Student: The target is an XRE family transcriptional regulator, or possibly one domain of it: MPYSQDIIDKIGETPKSLGNQLGRWAIYHDFSVVRIAKALGVTRQTVYNWFLGKDIFPAYRDRAEWMLKILQSSHNAEDAWRKVCKDLNLEP

The starting binder is a nanobody, numbered sequentially along its chain: QVQLQESGGGLVQPGGSLRLSCAASGSISNIELMGWYRQPPGKQREWVATIDDDGNTYYADSVKGRFAISRDNAKNTVYLQMNDLKPEDTAVYYCNAFVNLRPSWGQGTQVTVSS

Here is the predicted structure of the unmutated complex.
Amino acid sequence: MPYSQDIIDKIGETPKSLGNQLGRWAIYHDFSVVRIAKALGVTRQTVYNWFLGKDIFPAYRDRAEWMLKILQSSHNAEDAWRKVCKDLNLEP
Amino acid sequence: QVQLQESGGGLVQPGGSLRLSCAASGSISNIELMGWYRQPPGKQREWVATIDDDGNTYYADSVKGRFAISRDNAKNTVYLQMNDLKPEDTAVYYCNAFVNLRPSWGQGTQVTVSS
Repeated sequence: MPYSQDIIDKIGETPKSLGNQLGRWAIYHDFSVVRIAKALGVTRQTVYNWFLGKDIFPAYRDRAEWMLKILQSSHNAEDAWRKVCKDLNLEP
Repeated sequence: QVQLQESGGGLVQPGGSLRLSCAASGSISNIELMGWYRQPPGKQREWVATIDDDGNTYYADSVKGRFAISRDNAKNTVYLQMNDLKPEDTAVYYCNAFVNLRPSWGQGTQVTVSS
């Protein structure tokens, strides 16, 4: 489990936004923040701030939405990561 | 604590239909996500369909166009309408639900598609 109970509780108490939805779906699949940060080209702290309701700077909104769609259409964390790696031409 | 109970499984011929139900009870607040998974004989559990609390639906490729997930929020119940059933759909079907970002699982209901 990459998410602590404290972080899970904070995400659950945060109003829905694109960033918060990304966090909820990451938790549903146990998909790590490290993988999200790597895929989006941002720091882990930036990703956590989005989960907790910080506005996503416009340049990153399409990337965040792309990631959310992958999580919503994947069997599990490894299926989601495989799709990310395919789209970004990354090694698994 | 949230309890989940599946029903509606059974034996059906290829091309037939079944409707699965899953009722949530117990200490229920807002159910954020409900879904169906299945475990075919000798295989690992696999995702089938999910419905969120805004009513958006998501499906595994293998069931798109044949299965439909829906929910009744007043009854805290999720349904899986399964049409055009094939032998490869044979499995134990499990529902799950997330409340406060924590999952609960049902005990499963057997679906067998056979002549």

Where do they meet?

Tutor: All structures and binding outcomes here are calculated, not measured. The site is mostly helical, centered on target R24, W25, I27 and Y28. It also takes in I8, I11 and G12, the loop residue K16, and the stretch from Q72 to H75.

In the binder's CDR1, E32 forms a salt bridge with target R24, and L33 lies against W25 and Y28. In CDR2, D53 and D54 pair with target K16, while Y58 meets W25 and Q72. In CDR3, F98 rests on target Y28, L101 nestles among I8, I11, R24, I27 and Y28, and R102 pairs with D9. Framework W47 covers target S73 to H75.

Student: What happens with F98→L and N100→K in CDR3?

Tutor: Predicted affinity falls sharply. L98 still touches target Y28, and position 100 only grazes target I8 either way. New hydrogen bonds appear elsewhere, but binder L101 loses Y28. Removing the aromatic ring may loosen this cluster, though the pair cannot separate the swaps.

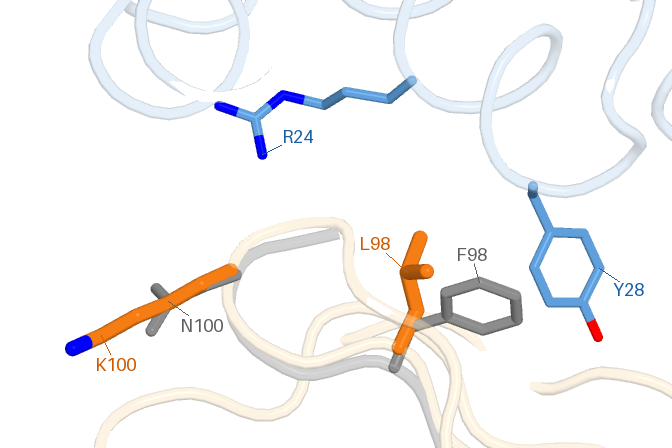
F98→L and N100→K near target R24 and Y28, with old side chains gray, new ones orange and target residues blue. In every panel, a dashed line is a polar contact in that particular model; the discussion ignores those that don't recur across predictions.

Student: And T57→I, in CDR2?

Tutor: Computed binding goes up, and this becomes the working design. Neither threonine nor isoleucine holds a steady contact with the target. Binder W47 gains a backbone hydrogen bond to target H75, so the effect may be indirect, but the contacts leave the cause unclear.

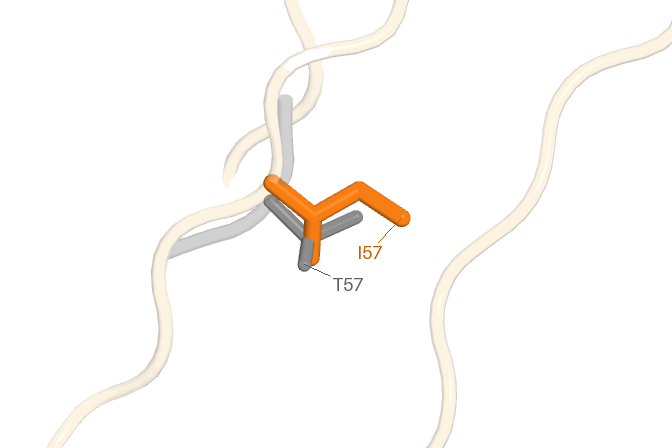
T57→I, with no target residue close enough to be drawn.

Student: With I57 in place, what about L33→V and D53→N?

Tutor: The calculation strongly disfavors them. The shorter V33 still reaches target W25 and Y28, while neutral N53 trades a salt bridge to target K16 for a hydrogen bond. Binder E32 picks up K16, but L101 loses target Y28 and R102 loses D9. Either the lost bulk or the lost charge could be responsible.

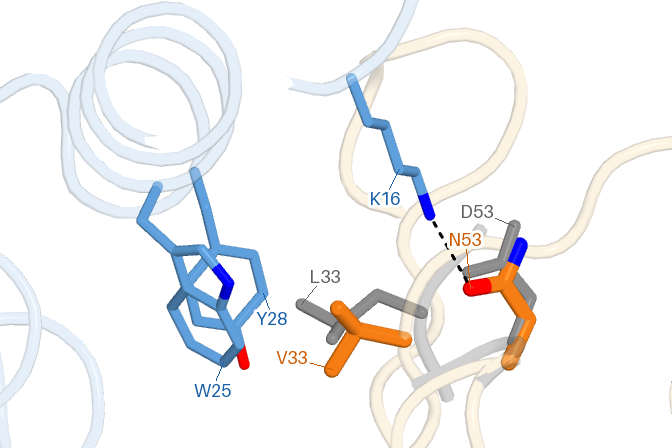
L33→V and D53→N with target K16, W25 and Y28.

Student: How do T50→W and D53→Y fare in CDR2?

Tutor: Predicted affinity drops a long way. Binder T50 only brushed target W25, whereas W50 presses against W25 and H29. However, Y53 gives up the K16 salt bridge and finds no stable partner, and binder Y58 loses its hydrogen bond to target Q72. The added packing apparently cannot make up for this.

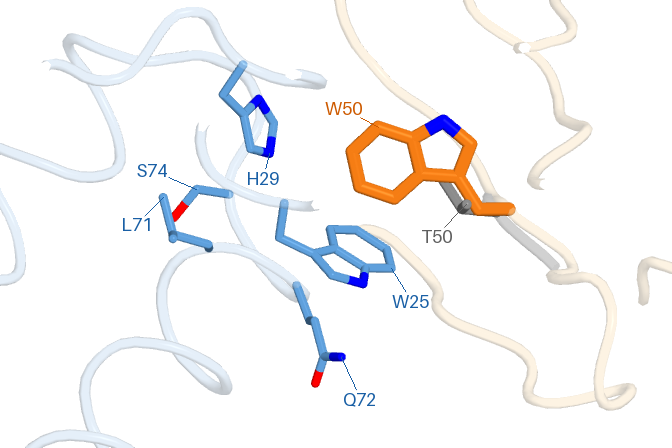
T50→W among target W25, H29, L71, Q72 and S74.

Student: Suppose the swaps are D54→N and F98→V.

Tutor: Computed binding goes down steeply. N54 cannot form a salt bridge and hardly reaches target K16. V98 keeps target Y28 but offers far less surface than a ring. The binder's contacts with target S74, G12 and D9 also vanish, and neither swap can be singled out.

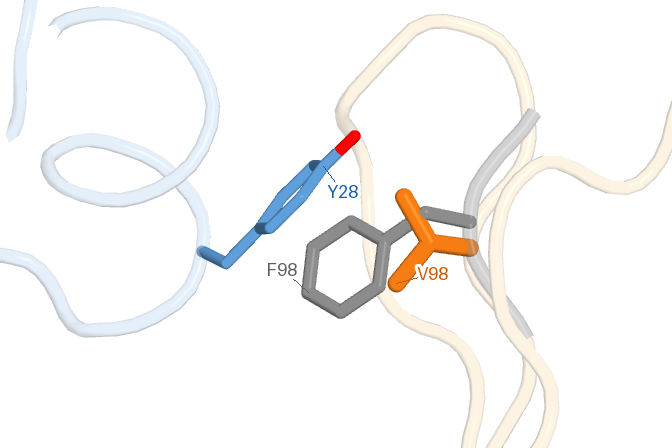
F98→V beside target Y28.

Student: What about a pair of tyrosines, L33→Y and F98→Y?

Tutor: This design is disfavored by the calculation. Y33 keeps target W25 and Y28, and Y98 keeps Y28. Around them, binder W47 shifts from target H75 toward W25 and H29, Y58 loses its bond to Q72, and L101 loses I27. The extra bulk may nudge the binder out of position.

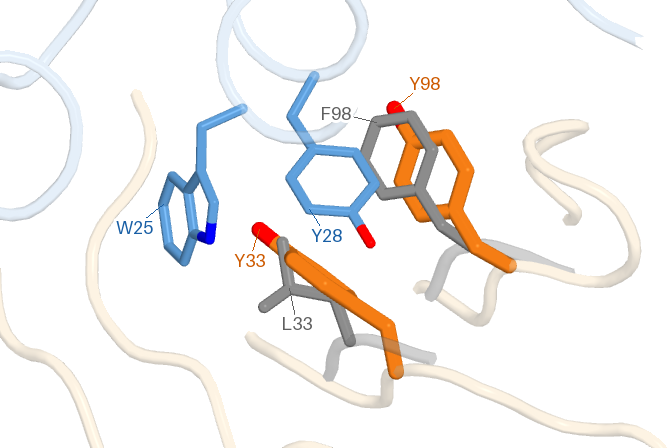
L33→Y and F98→Y with target W25 and Y28.

Student: And E32→R with L33→I, in CDR1?

Tutor: There is a large fall in predicted affinity. Binder E32 paired with target R24, but R32 puts a positive charge near both R24 and K16, so repulsion is a likely contributor. I33 retains target W25 and Y28, though its different branching may matter too, and binder L101 again loses Y28.

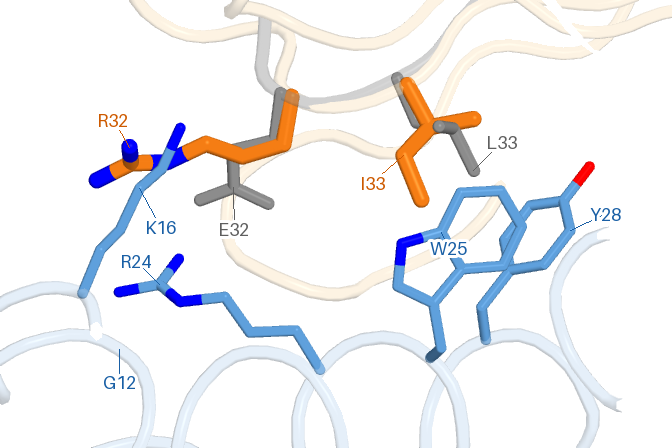
E32→R and L33→I near target K16, R24, W25 and Y28.

Student: What do L33→Q and L101→V do?

Tutor: They are heavily disfavored by the calculation, which cannot place the binder reliably, so the new contacts are unknown. L33 covered target W25 and Y28, and L101 reached I8, I11, G12, R24, I27 and Y28. Making one leucine polar and shortening the other plausibly weakens two hydrophobic anchors at once.

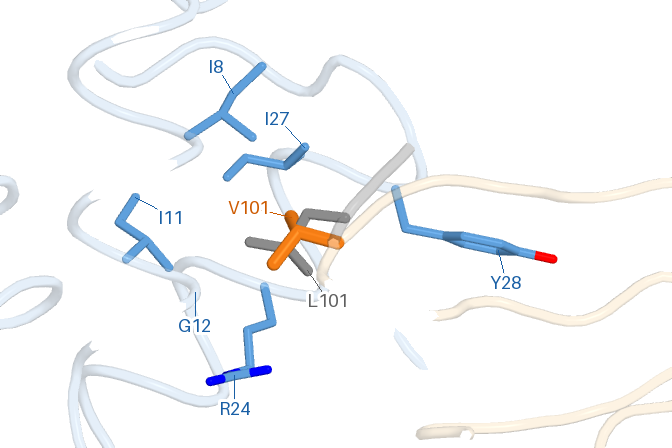
L101→V with target I8, I11, G12, R24, I27 and Y28.

Student: How does Y58→S do by itself?

Tutor: Computed binding goes far down. The tyrosine lay against target W25 and Q72 and hydrogen-bonded to Q72, while serine scarcely reaches Q72. Binder R102 also loses target D9. A hydroxyl seems of little use here without a ring to span the gap.

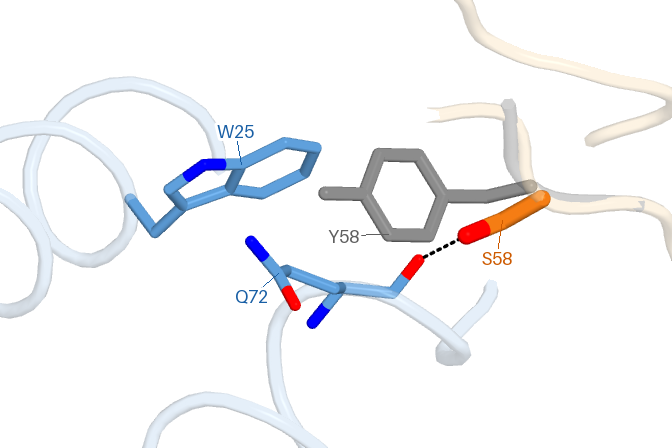
Y58→S with target W25 and Q72.

Student: And F98→L alone?

Tutor: Predicted affinity falls markedly, so this swap needs no help from N100→K to be costly. L98 still meets target Y28, but binder L101 loses both I27 and Y28, despite gains elsewhere. The phenylalanine ring may both cover Y28 and help seat the CDR3 loop.

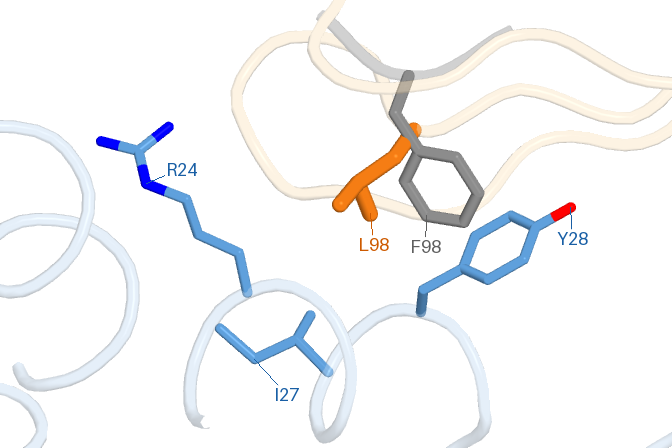
F98→L near target R24, I27 and Y28.

Student: What about F98→W?

Tutor: Computed binding is essentially unchanged, and the working design keeps F98. Tryptophan holds target Y28 and adds I27. There seems to be room for a larger aromatic side chain, though the added contact brings no clear benefit.

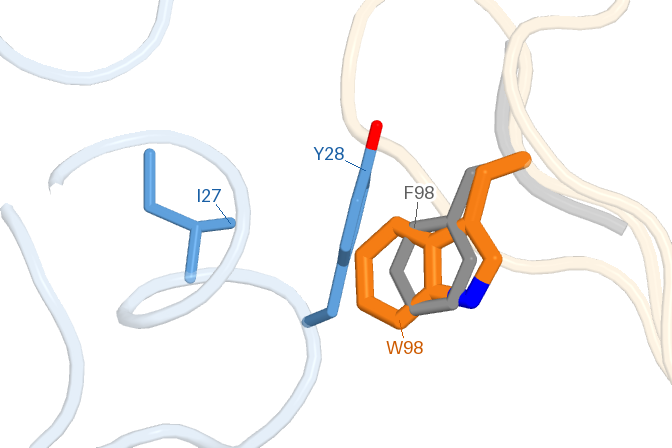
F98→W beside target I27 and Y28.

Student: What does L33→M do on its own?

Tutor: The calculation disfavors it by a wide margin. Methionine keeps target W25 and Y28 and even adds R24, while binder L101 loses Y28. The contacts explain this poorly. Perhaps leucine's particular shape fits the two target rings better than a flexible, unbranched chain.

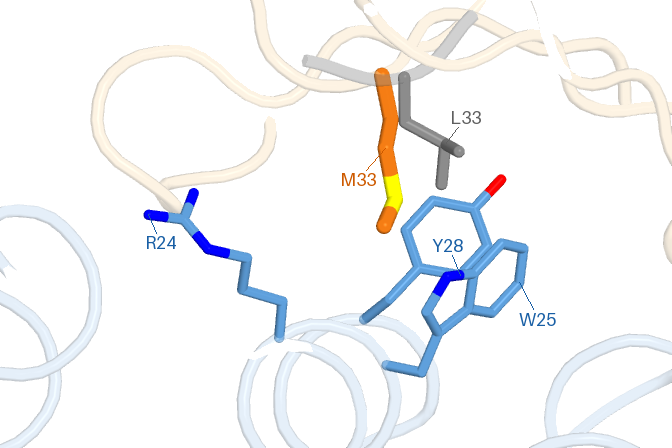
L33→M with target R24, W25 and Y28.

Student: And L33→T together with R102→D?

Tutor: Predicted affinity falls substantially. Small, polar T33 loses target Y28 and only skims W25. D102 has no lasting contact, which makes sense for an acid replacing the arginine that paired with target D9. Both losses could contribute.

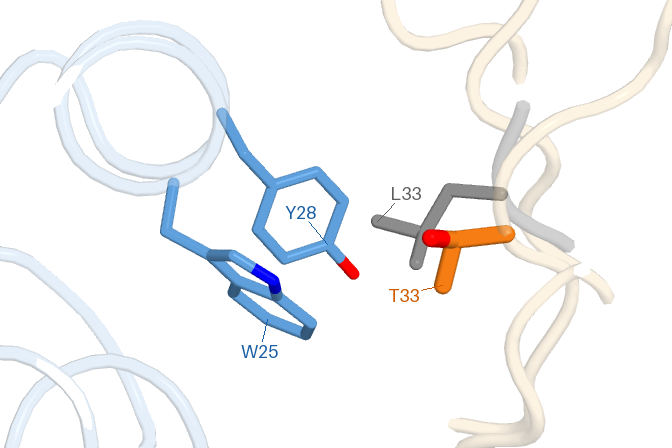
L33→T beside target W25 and Y28.

Student: How about Y58→L?

Tutor: Down goes computed binding, and by a lot. Leucine still touches target Q72 but loses W25 and cannot supply the hydrogen bond. Binder W47 also slips off target S74. Hydrophobic character alone appears insufficient at position 58.

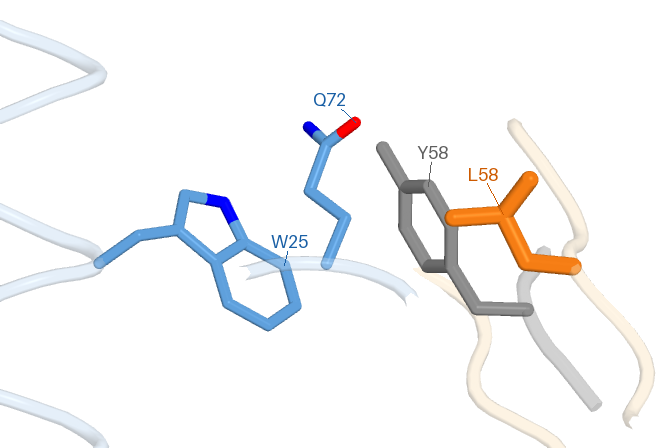
Y58→L with target W25 and Q72.

Student: And D54→V?

Tutor: Predicted affinity falls. Valine loses the salt bridge with target K16 and makes no steady contact in its place, while the binder also lets go of target S74 and D9. An acid probably suits this spot near the lysine better than a nonpolar group.

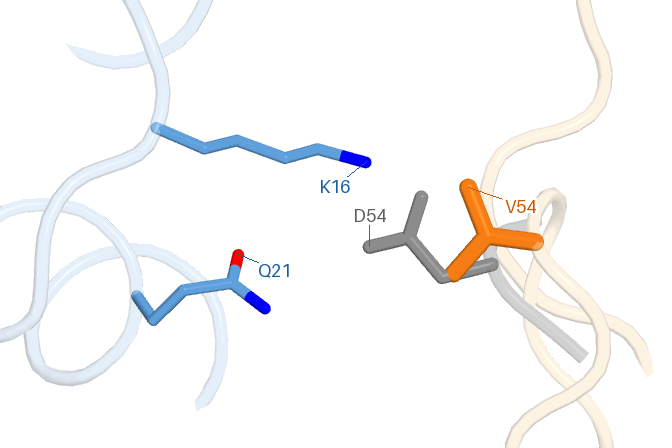
D54→V near target K16 and Q21.

Student: What comes of Y58→W in CDR2 with P103→V in CDR3?

Tutor: The calculation favors the pair, and both join I57 in the working design. W58 preserves the packing on target W25 and Q72 and the hydrogen bond to Q72, using a broader ring. V103 reaches target Y28, where proline had no steady contact. Binder Y37 and N96 gain hydrogen bonds to Y28, and E46 meets target H75. These gains may outweigh the loss of binder D54's salt bridge, L101's contact with Y28 and W47's with S74. Neither swap can take the credit alone.

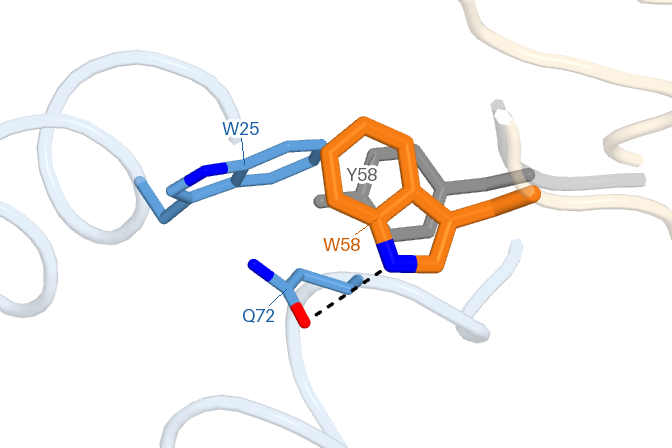
Y58→W with target W25 and Q72.

Student: From there, what does W58→S do?

Tutor: Computed binding goes down. Serine loses target W25 and Q72 entirely, and the only gain is binder Y37 touching target H75. The large ring evidently matters with V103 present too, although this does not tell us whether tryptophan beats tyrosine.

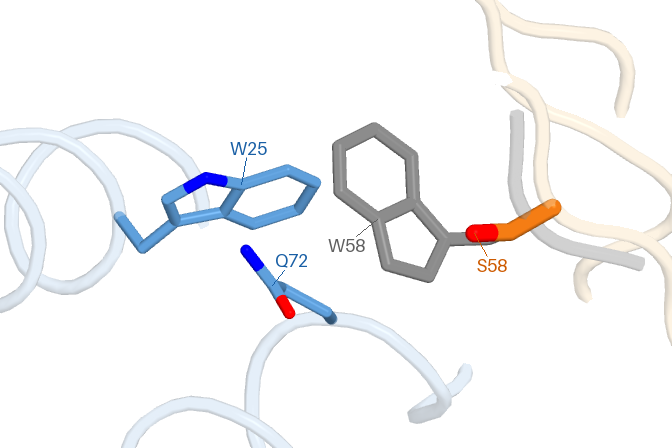
W58→S with target W25 and Q72.

Student: And L33→Y with N96→Y in CDR3?

Tutor: Predicted affinity falls steeply. Y33 keeps both target rings and adds a hydrogen bond to W25, while Y96 touches and bonds to Y28 as asparagine did. Yet binder W58 loses its bond to target Q72, F98 loses R24, and E46 loses H75. Two bulkier residues may crowd the center and displace their neighbors.

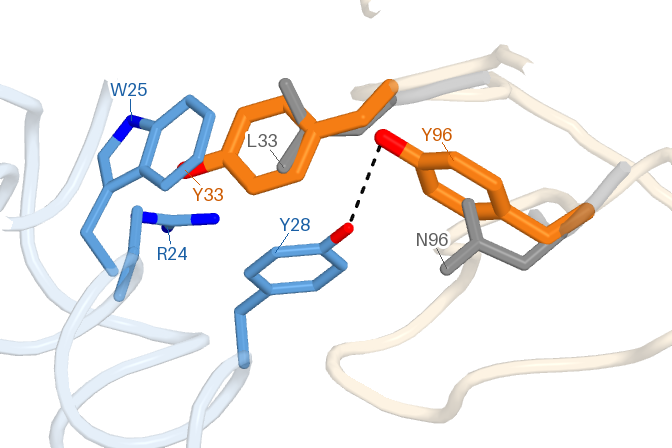
L33→Y and N96→Y near target R24, W25 and Y28.

Student: Which design is best overall?

Tutor: The one carrying T57→I, Y58→W and P103→V. Its predicted affinity is far above that of the start, and its interface is modelled with confidence: QVQLQESGGGLVQPGGSLRLSCAASGSISNIELMGWYRQPPGKQREWVATIDDDGNIWYADSVKGRFAISRDNAKNTVYLQMNDLKPEDTAVYYCNAFVNLRVSWGQGTQVTVSS

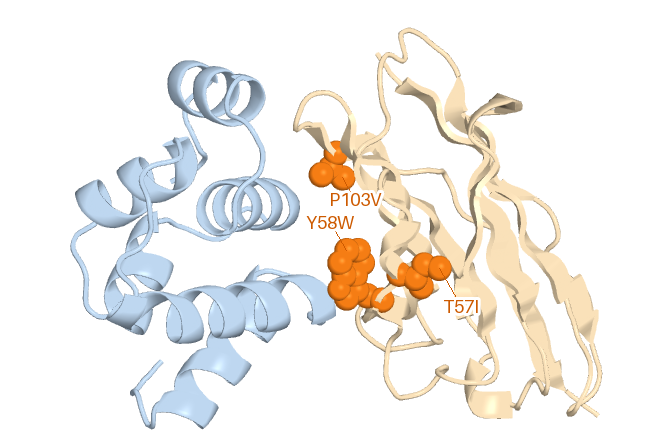
The final complex, with the target pale blue, the binder pale orange and the side chains that differ from the start as orange spheres.

Student: So what does this target want from a binder?

Tutor: The predictions favor well-fitted hydrophobic cover for target W25 and Y28. That means leucine at binder position 33, phenylalanine or tryptophan at 98, and a large aromatic at 58 that can also hydrogen-bond to target Q72. Binder L101 fills the patch around target I8, I11 and I27, and W47 holds the loop at H75. The best design also has I57, whose role is unclear, and V103, N96 and Y37, which surround target Y28.

The predictions also favor acids at binder 32 and 53, facing target R24 and K16, though these were changed only in pairs. Aspartate at 54 is preferred to valine, even though its salt bridge is absent from the final model.

Avoid small or aliphatic side chains at binder 58 and 98, positive charge near target K16 and R24, and replacing L33, since every design that did so was disfavored. Added contacts alone are no assurance of better predicted binding.